The target was the [ribosomal protein bS18]-alanine N-acetyltransferase of Halomonas: MIEPVLRVLERVDLQRLEALERQQAKPWSRDQLAAALEDEAACVLGAAIEGELIGHAVVARLPFEAELQAMLVTPGMRRHGLGGRLLQEVIEQGRRWGSERLLLEVRAGNAVAIGLYRKAGFGEDGRRRGYYPPHPGATDATREDAILMSRPL

The starting design was a 93-residue minibinder: MSLFEIEIAIEEVSGSIVEMLRTLRELWRVLDIYDVESEEEEEYADRLEREIKKKMRKLVERLLAESDPGDEEVKALAYTQRKVIKSKSKRRR

The predicted pose of the binder on its target:
Amino acid sequence: MIEPVLRVLERVDLQRLEALERQQAKPWSRDQLAAALEDEAACVLGAAIEGELIGHAVVARLPFEAELQAMLVTPGMRRHGLGGRLLQEVIEQGRRWGSERLLLEVRAGNAVAIGLYRKAGFGEDGRRRGYYPPHPGATDATREDAILMSRPL
Amino acid sequence: MSLFEIEIAIEEVSGSIVEMLRTLRELWRVLDIYDVESEEEEEYADRLEREIKKKMRKLVERLLAESDPGDEEVKALAYTQRKVIKSKSKRRR
């Protein structure tokens, strides 16, 4: 199996990043992606096989803390531990900034992601009721809670 | 922690400029996840958030004025604080 290459993405990667982002139900806009790529207090990490992006993460530097703002791995690569590898690079970026904690927010029903985060040392800080809109195409219009999680760095 | 206790903590923040910024950031996180139960509580929480932001702005200005212009850690703290101050509340929706 060819190993994905993980690297920090730059402005020149915008088109590739946008193409990958289209797989999301609610993709970041091109402007949001460009802003993240250009922000000195943000880092966009990419995972690629033979030059093609198959995953990314956006981590932002906050005062005293870092925040994982987005993470995506293509469905075919989720079983190969790529999510964990990307998350570890996010953790290392927070450490390079000297951040004290890494924060994130996740849909309460996303058991796979929550499991990944707990395995990586995240704990639950709280919950925002009805934070997320229903999934696209859902017949139930009920909004979904966000679980707020963090870990020390 | 009640909204009243948060308000008292905001008023009593003290220490070095960085210590005060850290405490205010921590109080903001507590306030940000506060489960408001009424319109009155929402309004109170919104006011407290504005008070935190106001104090943070003044402290960031002091930090920049009192620090070496080439101090990269101070510049990063000021930049990130200013960005967070402009963000919207996440307590609701």

The site lay across several target strands and loops. The binder's second and fourth helices gathered around a nonpolar loop patch, the target's Pro63 and Phe64. Elsewhere the target offered charged partners, including acidic Asp39, Glu65, Glu67, Glu100 and Glu105 and basic Arg61, Arg128 and Arg129. All structures and binding changes described here were computed by a model, not measured.

## Trial 1: Positions 90 and 93

In the binder's tail, Lys90 was mutated to Arg and Arg93 to Val. Lys90 had formed salt bridges with the target's Glu67 and Glu105 and a backbone hydrogen bond with its Arg128; Arg93 only grazed the target.

Predicted binding after these mutations remained comparable, and the parent (the best design so far) was kept. Arg90 preserved lysine's interactions, though near the like charge of target Arg128, and Val93 rested against target Tyr131. Either positive side chain apparently served the acidic pair.

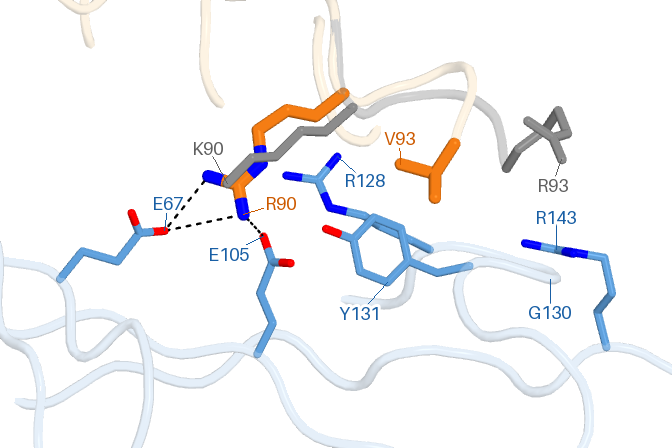
Lys90 to Arg and Arg93 to Val (old side chains gray, new orange), with target residues including Glu67, Glu105, Arg128 and Tyr131 in blue. Dashes in these pictures mark polar contacts in a single prediction; the text follows the consensus of the predictions, so the two can differ.

## Trial 2: Positions 35 and 42

Binder Asp35, a loop residue salt-bridged to target Arg129, was changed to Gln. So was Glu42, on the third helix, which had no steady partner on the target.

Per the model, the pair probably enhanced recognition of the target, and this design became the parent. Gln35 lay against target Arg129 without a salt bridge, and Gln42 made no lasting contact. These contacts did not explain the gain, and neither mutation was tested alone.

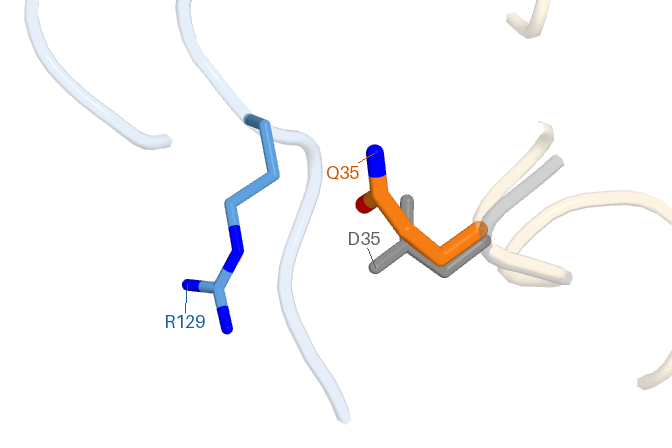
Asp35 to Gln beside target Arg129.

## Trial 3: Position 25

On the binder's second helix, Arg25 was mutated to Tyr. The arginine had touched target Phe64 and paired with target Glu65.

Introducing tyrosine raised the predicted affinity, and the mutation was carried forward. Tyr25 lay against the target's Pro63, Phe64 and Glu65 and hydrogen-bonded to the last. A ring with a hydroxyl plausibly suited this partly nonpolar, partly acidic surface. Elsewhere, binder Glu37 gained a salt bridge to target Arg129, while binder Val18 and Leu21 lost their hold on Phe64 and binder Arg29 lost its bridge to target Asp125.

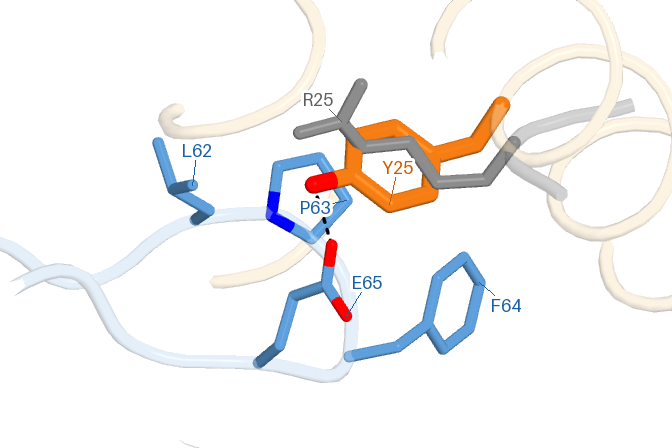
Arg25 to Tyr with target Leu62, Pro63, Phe64 and Glu65.

## Trial 4: Positions 29 and 92

This trial combined binder mutations Arg29 to Glu and Arg92 to Asn. Arg29, on the second helix, had a salt bridge to target Glu65; Arg92, in the tail, sat near the like charge of target Arg143.

Predicted binding deteriorated sharply, and the parent stayed. The model could not place the variant reliably, leaving no contacts to interpret. Repulsion between Glu29 and target Glu65 was a plausible cause, although the mutations were not separated.

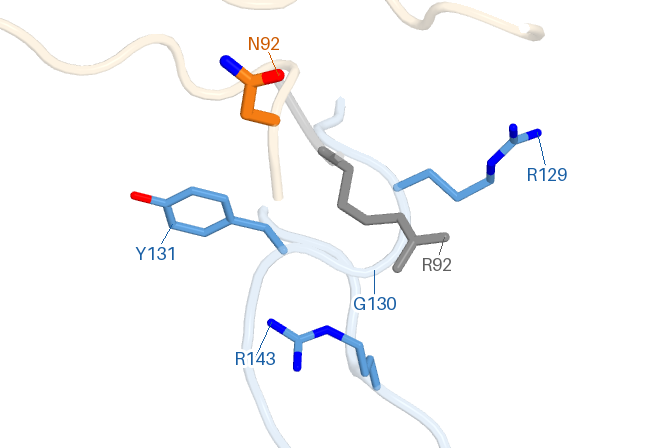
Arg92 to Asn, overlaid on the parent's pose, with target Arg129, Tyr131 and Arg143.

## Trial 5: Position 80

Thr80, on the binder's fourth helix, was mutated to Leu. It had nestled against the target's Arg61, Leu62 and Pro63.

Per the model, leucine probably impaired recognition severely, and it was dropped. No trustworthy bound arrangement emerged. The larger side chain may not have fitted where the helix approached the target closely.

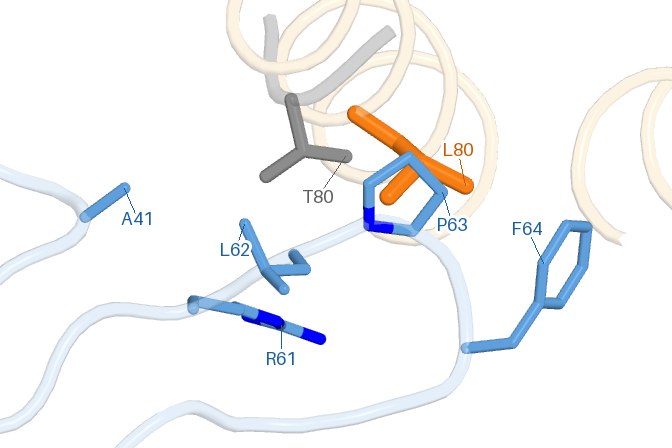
Thr80 to Leu, overlaid on the parent's pose, with target Arg61, Leu62 and Pro63.

## Trial 6: Positions 26 and 81

The binder's Glu26, on the second helix, was changed to Phe, and Gln81, on the fourth, to Thr. Glu26 had no stable target contact, whereas Gln81 leaned on target Pro63.

Introducing both raised the computed affinity, giving a new parent. Phe26 reached the target's Phe64 and Glu65, Thr81 only brushed Pro63, and binder Gln35 gained a hydrogen bond to target Arg129. Added aromatic contact may have helped, but neither mutation could be credited alone.

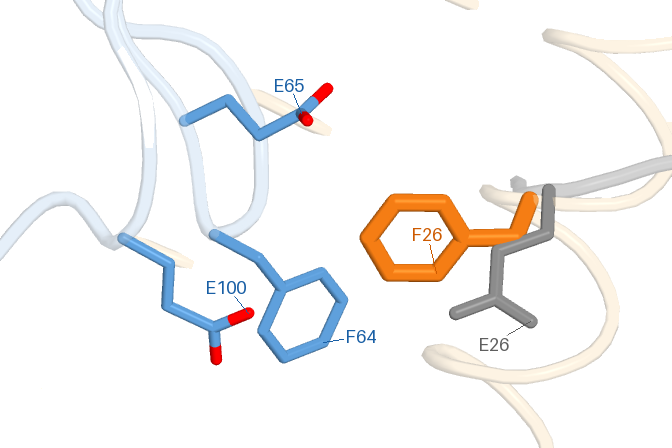
Glu26 to Phe with target Phe64, Glu65 and Glu100.

## Trial 7: Positions 35 and 73

Binder Gln35 was mutated to Tyr and Glu73 to Gln. Gln35 had hydrogen-bonded to the target's Arg129 and Arg127 backbone; Glu73, on the fourth helix, formed a salt bridge with target Arg61.

Modelled binding remained comparable, and neither was kept. Tyr35 lay along Arg129 and Gln73 hydrogen-bonded to Arg61. These replacements perhaps offset the losses, which included binder Phe26's contact with target Phe64 and binder Glu37's salt bridge.

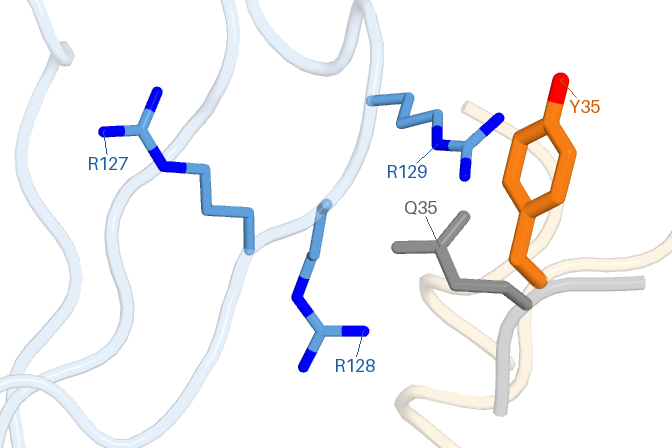
Gln35 to Tyr with target Arg127, Arg128 and Arg129.

## Trial 8: Position 50

Arg50, on the binder's third helix and without a steady target contact, was changed to Lys.

Per the model, this probably left recognition intact, and the parent stood. Lys50 also stayed clear of the target, so little effect was to be expected.

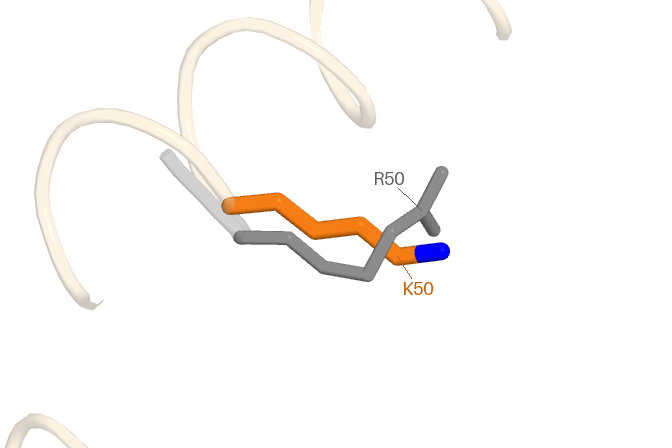
Arg50 to Lys, with no target residue near enough to draw.

## Trial 9: Positions 32 and 80

The binder mutations were Asp32 to Asn and Thr80 to Tyr. Asp32, on the second helix, had held target Arg128 through a salt bridge and a backbone hydrogen bond. Thr80 sat against the target's Arg61, Leu62 and Pro63.

Introducing the pair greatly lowered predicted affinity, and it was discarded. Asn32 lost steady contact. Tyr80 kept threonine's neighbours and added target Ala41, but binder Phe26 came away from target Phe64 and Glu65. Crowding at position 80 would fit the leucine result too, though the lost salt bridge may also have mattered.

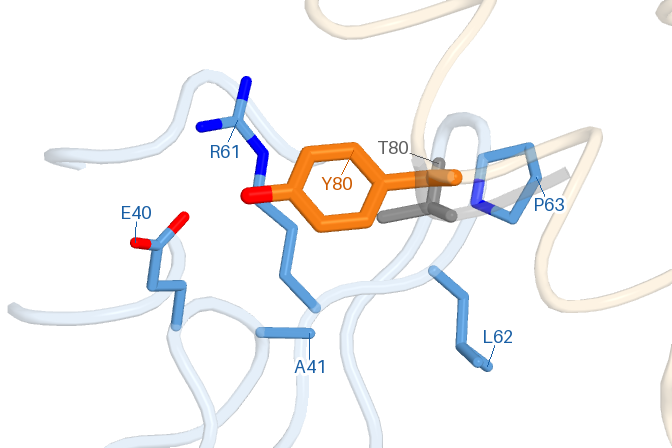
Thr80 to Tyr with target Ala41, Arg61, Leu62 and Pro63.

## Trial 10: Position 35

Binder Gln35 to Tyr was next tried alone, replacing the hydrogen-bond partner of target Arg127 and Arg129.

Predicted binding remained comparable, and glutamine stayed. The ring rested on Arg129, seemingly compensating for the missing hydrogen bonds and for binder Glu37's lost salt bridge.

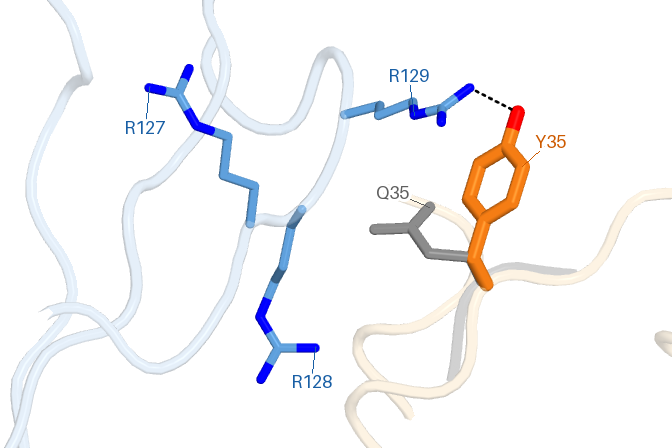
Gln35 to Tyr beside target Arg127, Arg128 and Arg129.

## Trial 11: Positions 23 and 76

Binder Thr23, on the second helix, was mutated to Ser, and Ala76, on the fourth, to Met. Thr23 had no lasting target contact, and Ala76 just reached target Arg61.

Per the model, recognition probably stayed intact, and the parent was retained. Ser23 remained unengaged, while Met76 spread over the target's Glu40, Ala41 and Arg61. This largely charged surface may have offered little reward for a nonpolar side chain.

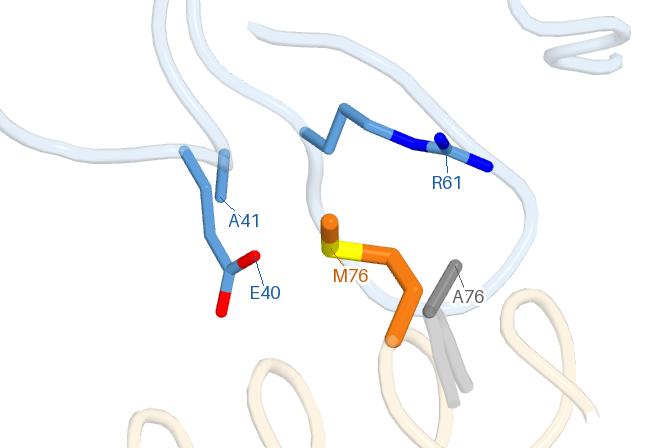
Ala76 to Met with target Glu40, Ala41 and Arg61.

## Trial 12: Position 77

Leu77, on the binder's fourth helix, was changed to Met. It had touched both Pro63 and Phe64 of the target.

Introducing methionine kept the predicted affinity, and the parent was unchanged. Met77 retained only the Phe64 contact, which apparently sufficed for a similarly sized hydrophobic residue.

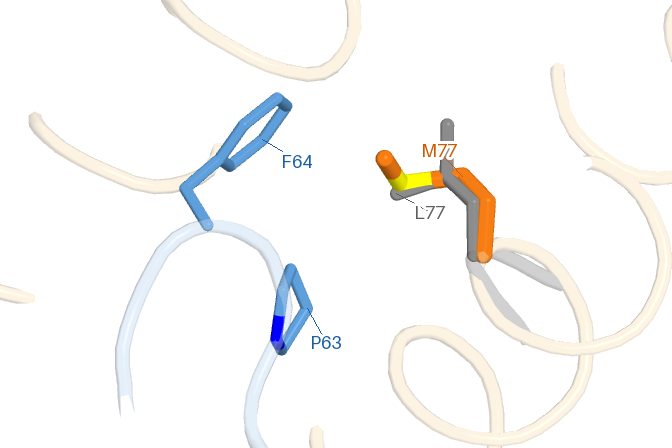
Leu77 to Met with target Pro63 and Phe64.

## Trial 13: Position 37

Binder Glu37, a loop residue salt-bridged to target Arg129, was mutated to Gln.

Computed binding remained comparable, and the mutation was not adopted. Gln37 had no stable contact, suggesting that the bridge contributed little, as is common for ion pairs exposed to water.

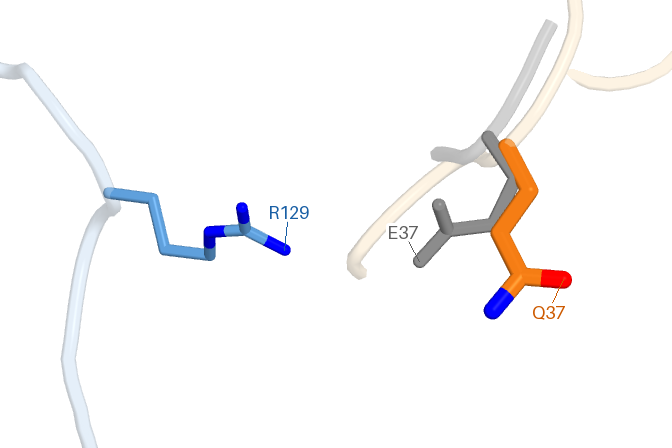
Glu37 to Gln near target Arg129.

## Trial 14: Position 18

Val18, on the binder's second helix, was changed to Phe. In the parent it only skimmed target Phe64.

Per the model, this probably left recognition intact, and valine stayed. Phe18 made fuller contact with Phe64, but that ring was perhaps already well covered by other binder residues.

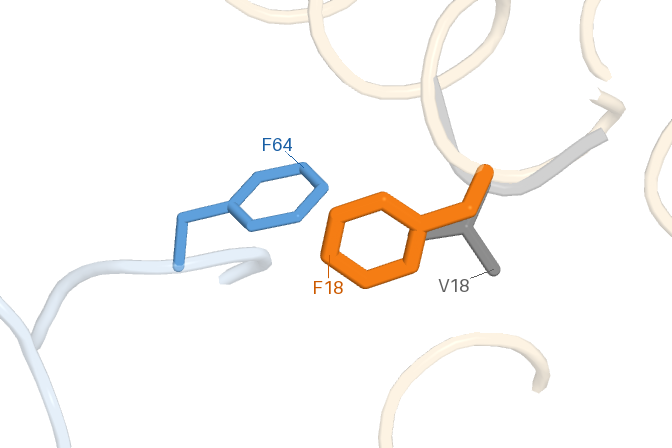
Val18 to Phe beside target Phe64.

## Trial 15: Position 79

Tyr79, on the binder's fourth helix, was mutated to Ile. It had covered the target's Asp39, Glu40 and Ala41 and hydrogen-bonded to Asp39.

Introducing isoleucine kept the modelled affinity, and the parent remained. Ile79 touched only Glu40, so tyrosine's broader contact and hydrogen bond appeared dispensable.

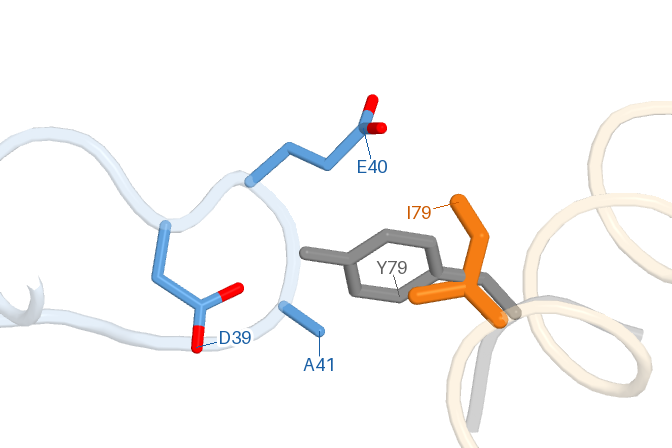
Tyr79 to Ile with target Asp39, Glu40 and Ala41.

## Trial 16: Positions 25 and 32

Binder Tyr25 was changed to Gln and Asp32 to Arg. Tyr25 had covered the target's Pro63, Phe64 and Glu65, and Asp32 had paired with target Arg128.

Predicted binding deteriorated, and both were dropped. Gln25 still touched Pro63 and Phe64 and hydrogen-bonded to Glu65, while Arg32 switched to target Glu67 and Glu105. Binder Phe26 lost its contacts, although binder Val18 and Leu21 regained Phe64. Reduced aromatic cover, loss of the Arg128 pairing, or both could have been responsible.

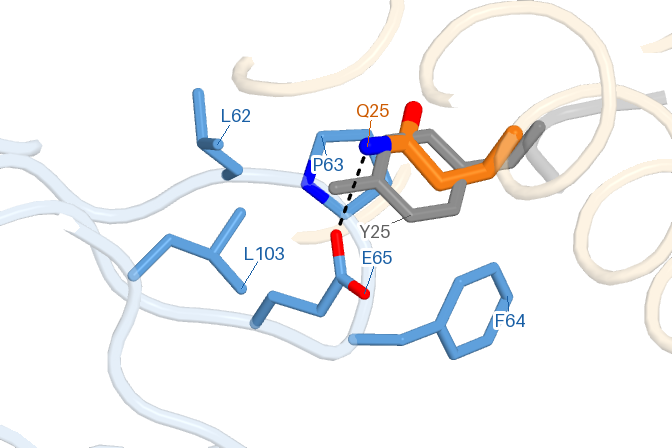
Tyr25 to Gln with target Pro63, Phe64, Glu65 and Leu103.

## Trial 17: Positions 35 and 81

The binder mutations were Gln35 to Glu and Thr81 to Met. Gln35 had hydrogen-bonded to target Arg127 and Arg129, and Thr81 lightly met target Pro63.

Per the model, the pair probably left recognition intact, and the parent was kept. Glu35 formed a salt bridge with Arg129, and Met81 settled against Pro63. Tolerance of glutamate suggested that the gain in trial 2 was not simply from removing charge at position 35.

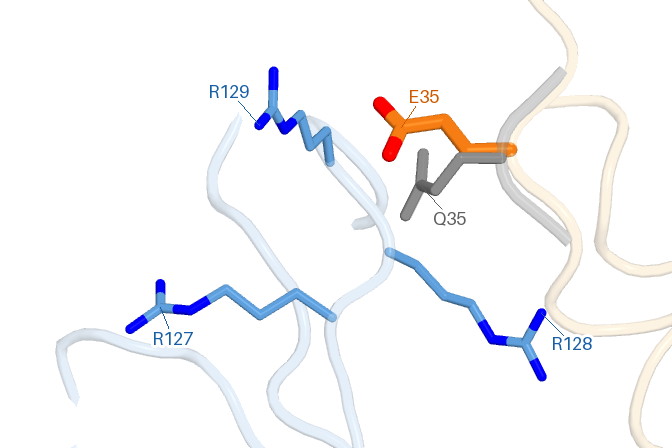
Gln35 to Glu with target Arg127, Arg128 and Arg129.

## Trial 18: Position 33

Ile33, on the binder's second helix and in contact with target Leu148, was mutated to Val.

Introducing valine kept the predicted affinity, and the parent stood. Val33 still reached Leu148, so the shorter side chain seemed sufficient. Binder Gln35 lost its hydrogen bonds at no evident cost.

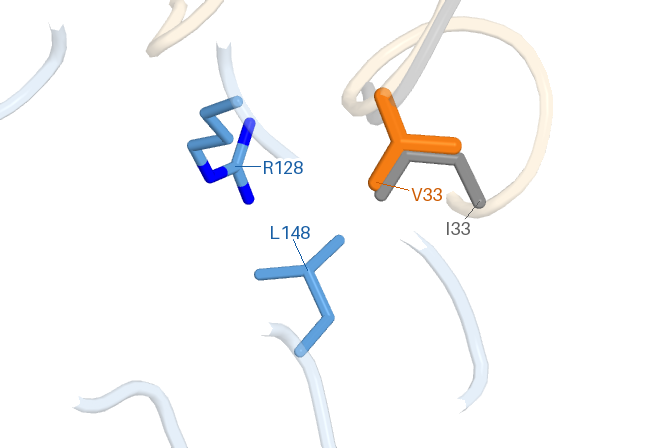
Ile33 to Val with target Arg128 and Leu148.

## What the predictions favored

The best design came from trial 6 and was predicted to bind far better than the start. It carried Arg25 to Tyr, Glu26 to Phe, Asp35 to Gln, Glu42 to Gln and Gln81 to Thr.

Its sequence was: MSLFEIEIAIEEVSGSIVEMLRTLYFLWRVLDIYQVESEEEQEYADRLEREIKKKMRKLVERLLAESDPGDEEVKALAYTTRKVIKSKSKRRR

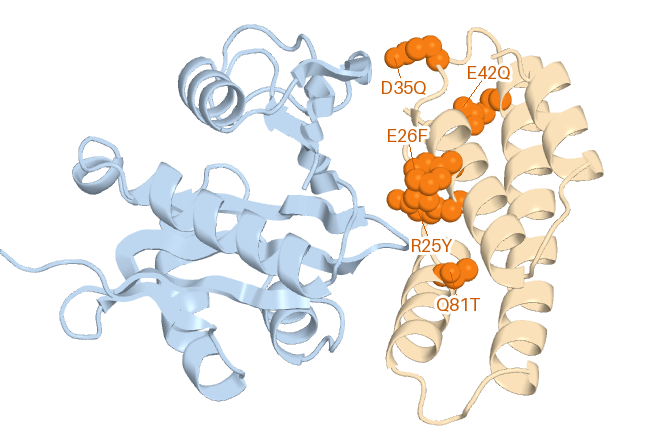
The final complex, with the target pale blue, the binder pale orange and side chains that differ from the start as orange spheres.

The predictions favored a binder that enclosed the target's Pro63 and Phe64. Tyrosine at binder position 25 had the clearest support, and Phe26 arrived in a beneficial pair. On the fourth helix, the arrangement included a hydrophobic residue at 77 and a small threonine at 80.

Around that core, the favored design matched charges: binder Arg29 with target Glu65, binder Asp32 with target Arg128, and a positive residue at 90 with target Glu67 and Glu105. Binder positions 18, 33, 35, 37, 76 and 79 tolerated substitution in the best design without predicted gain, so an added contact was not enough in itself.

The predictions argued most directly against a larger side chain at 80. On the less certain evidence of paired mutations, they also argued against reversing the charge at 29, removing the acid at 32, or giving up the ring at 25.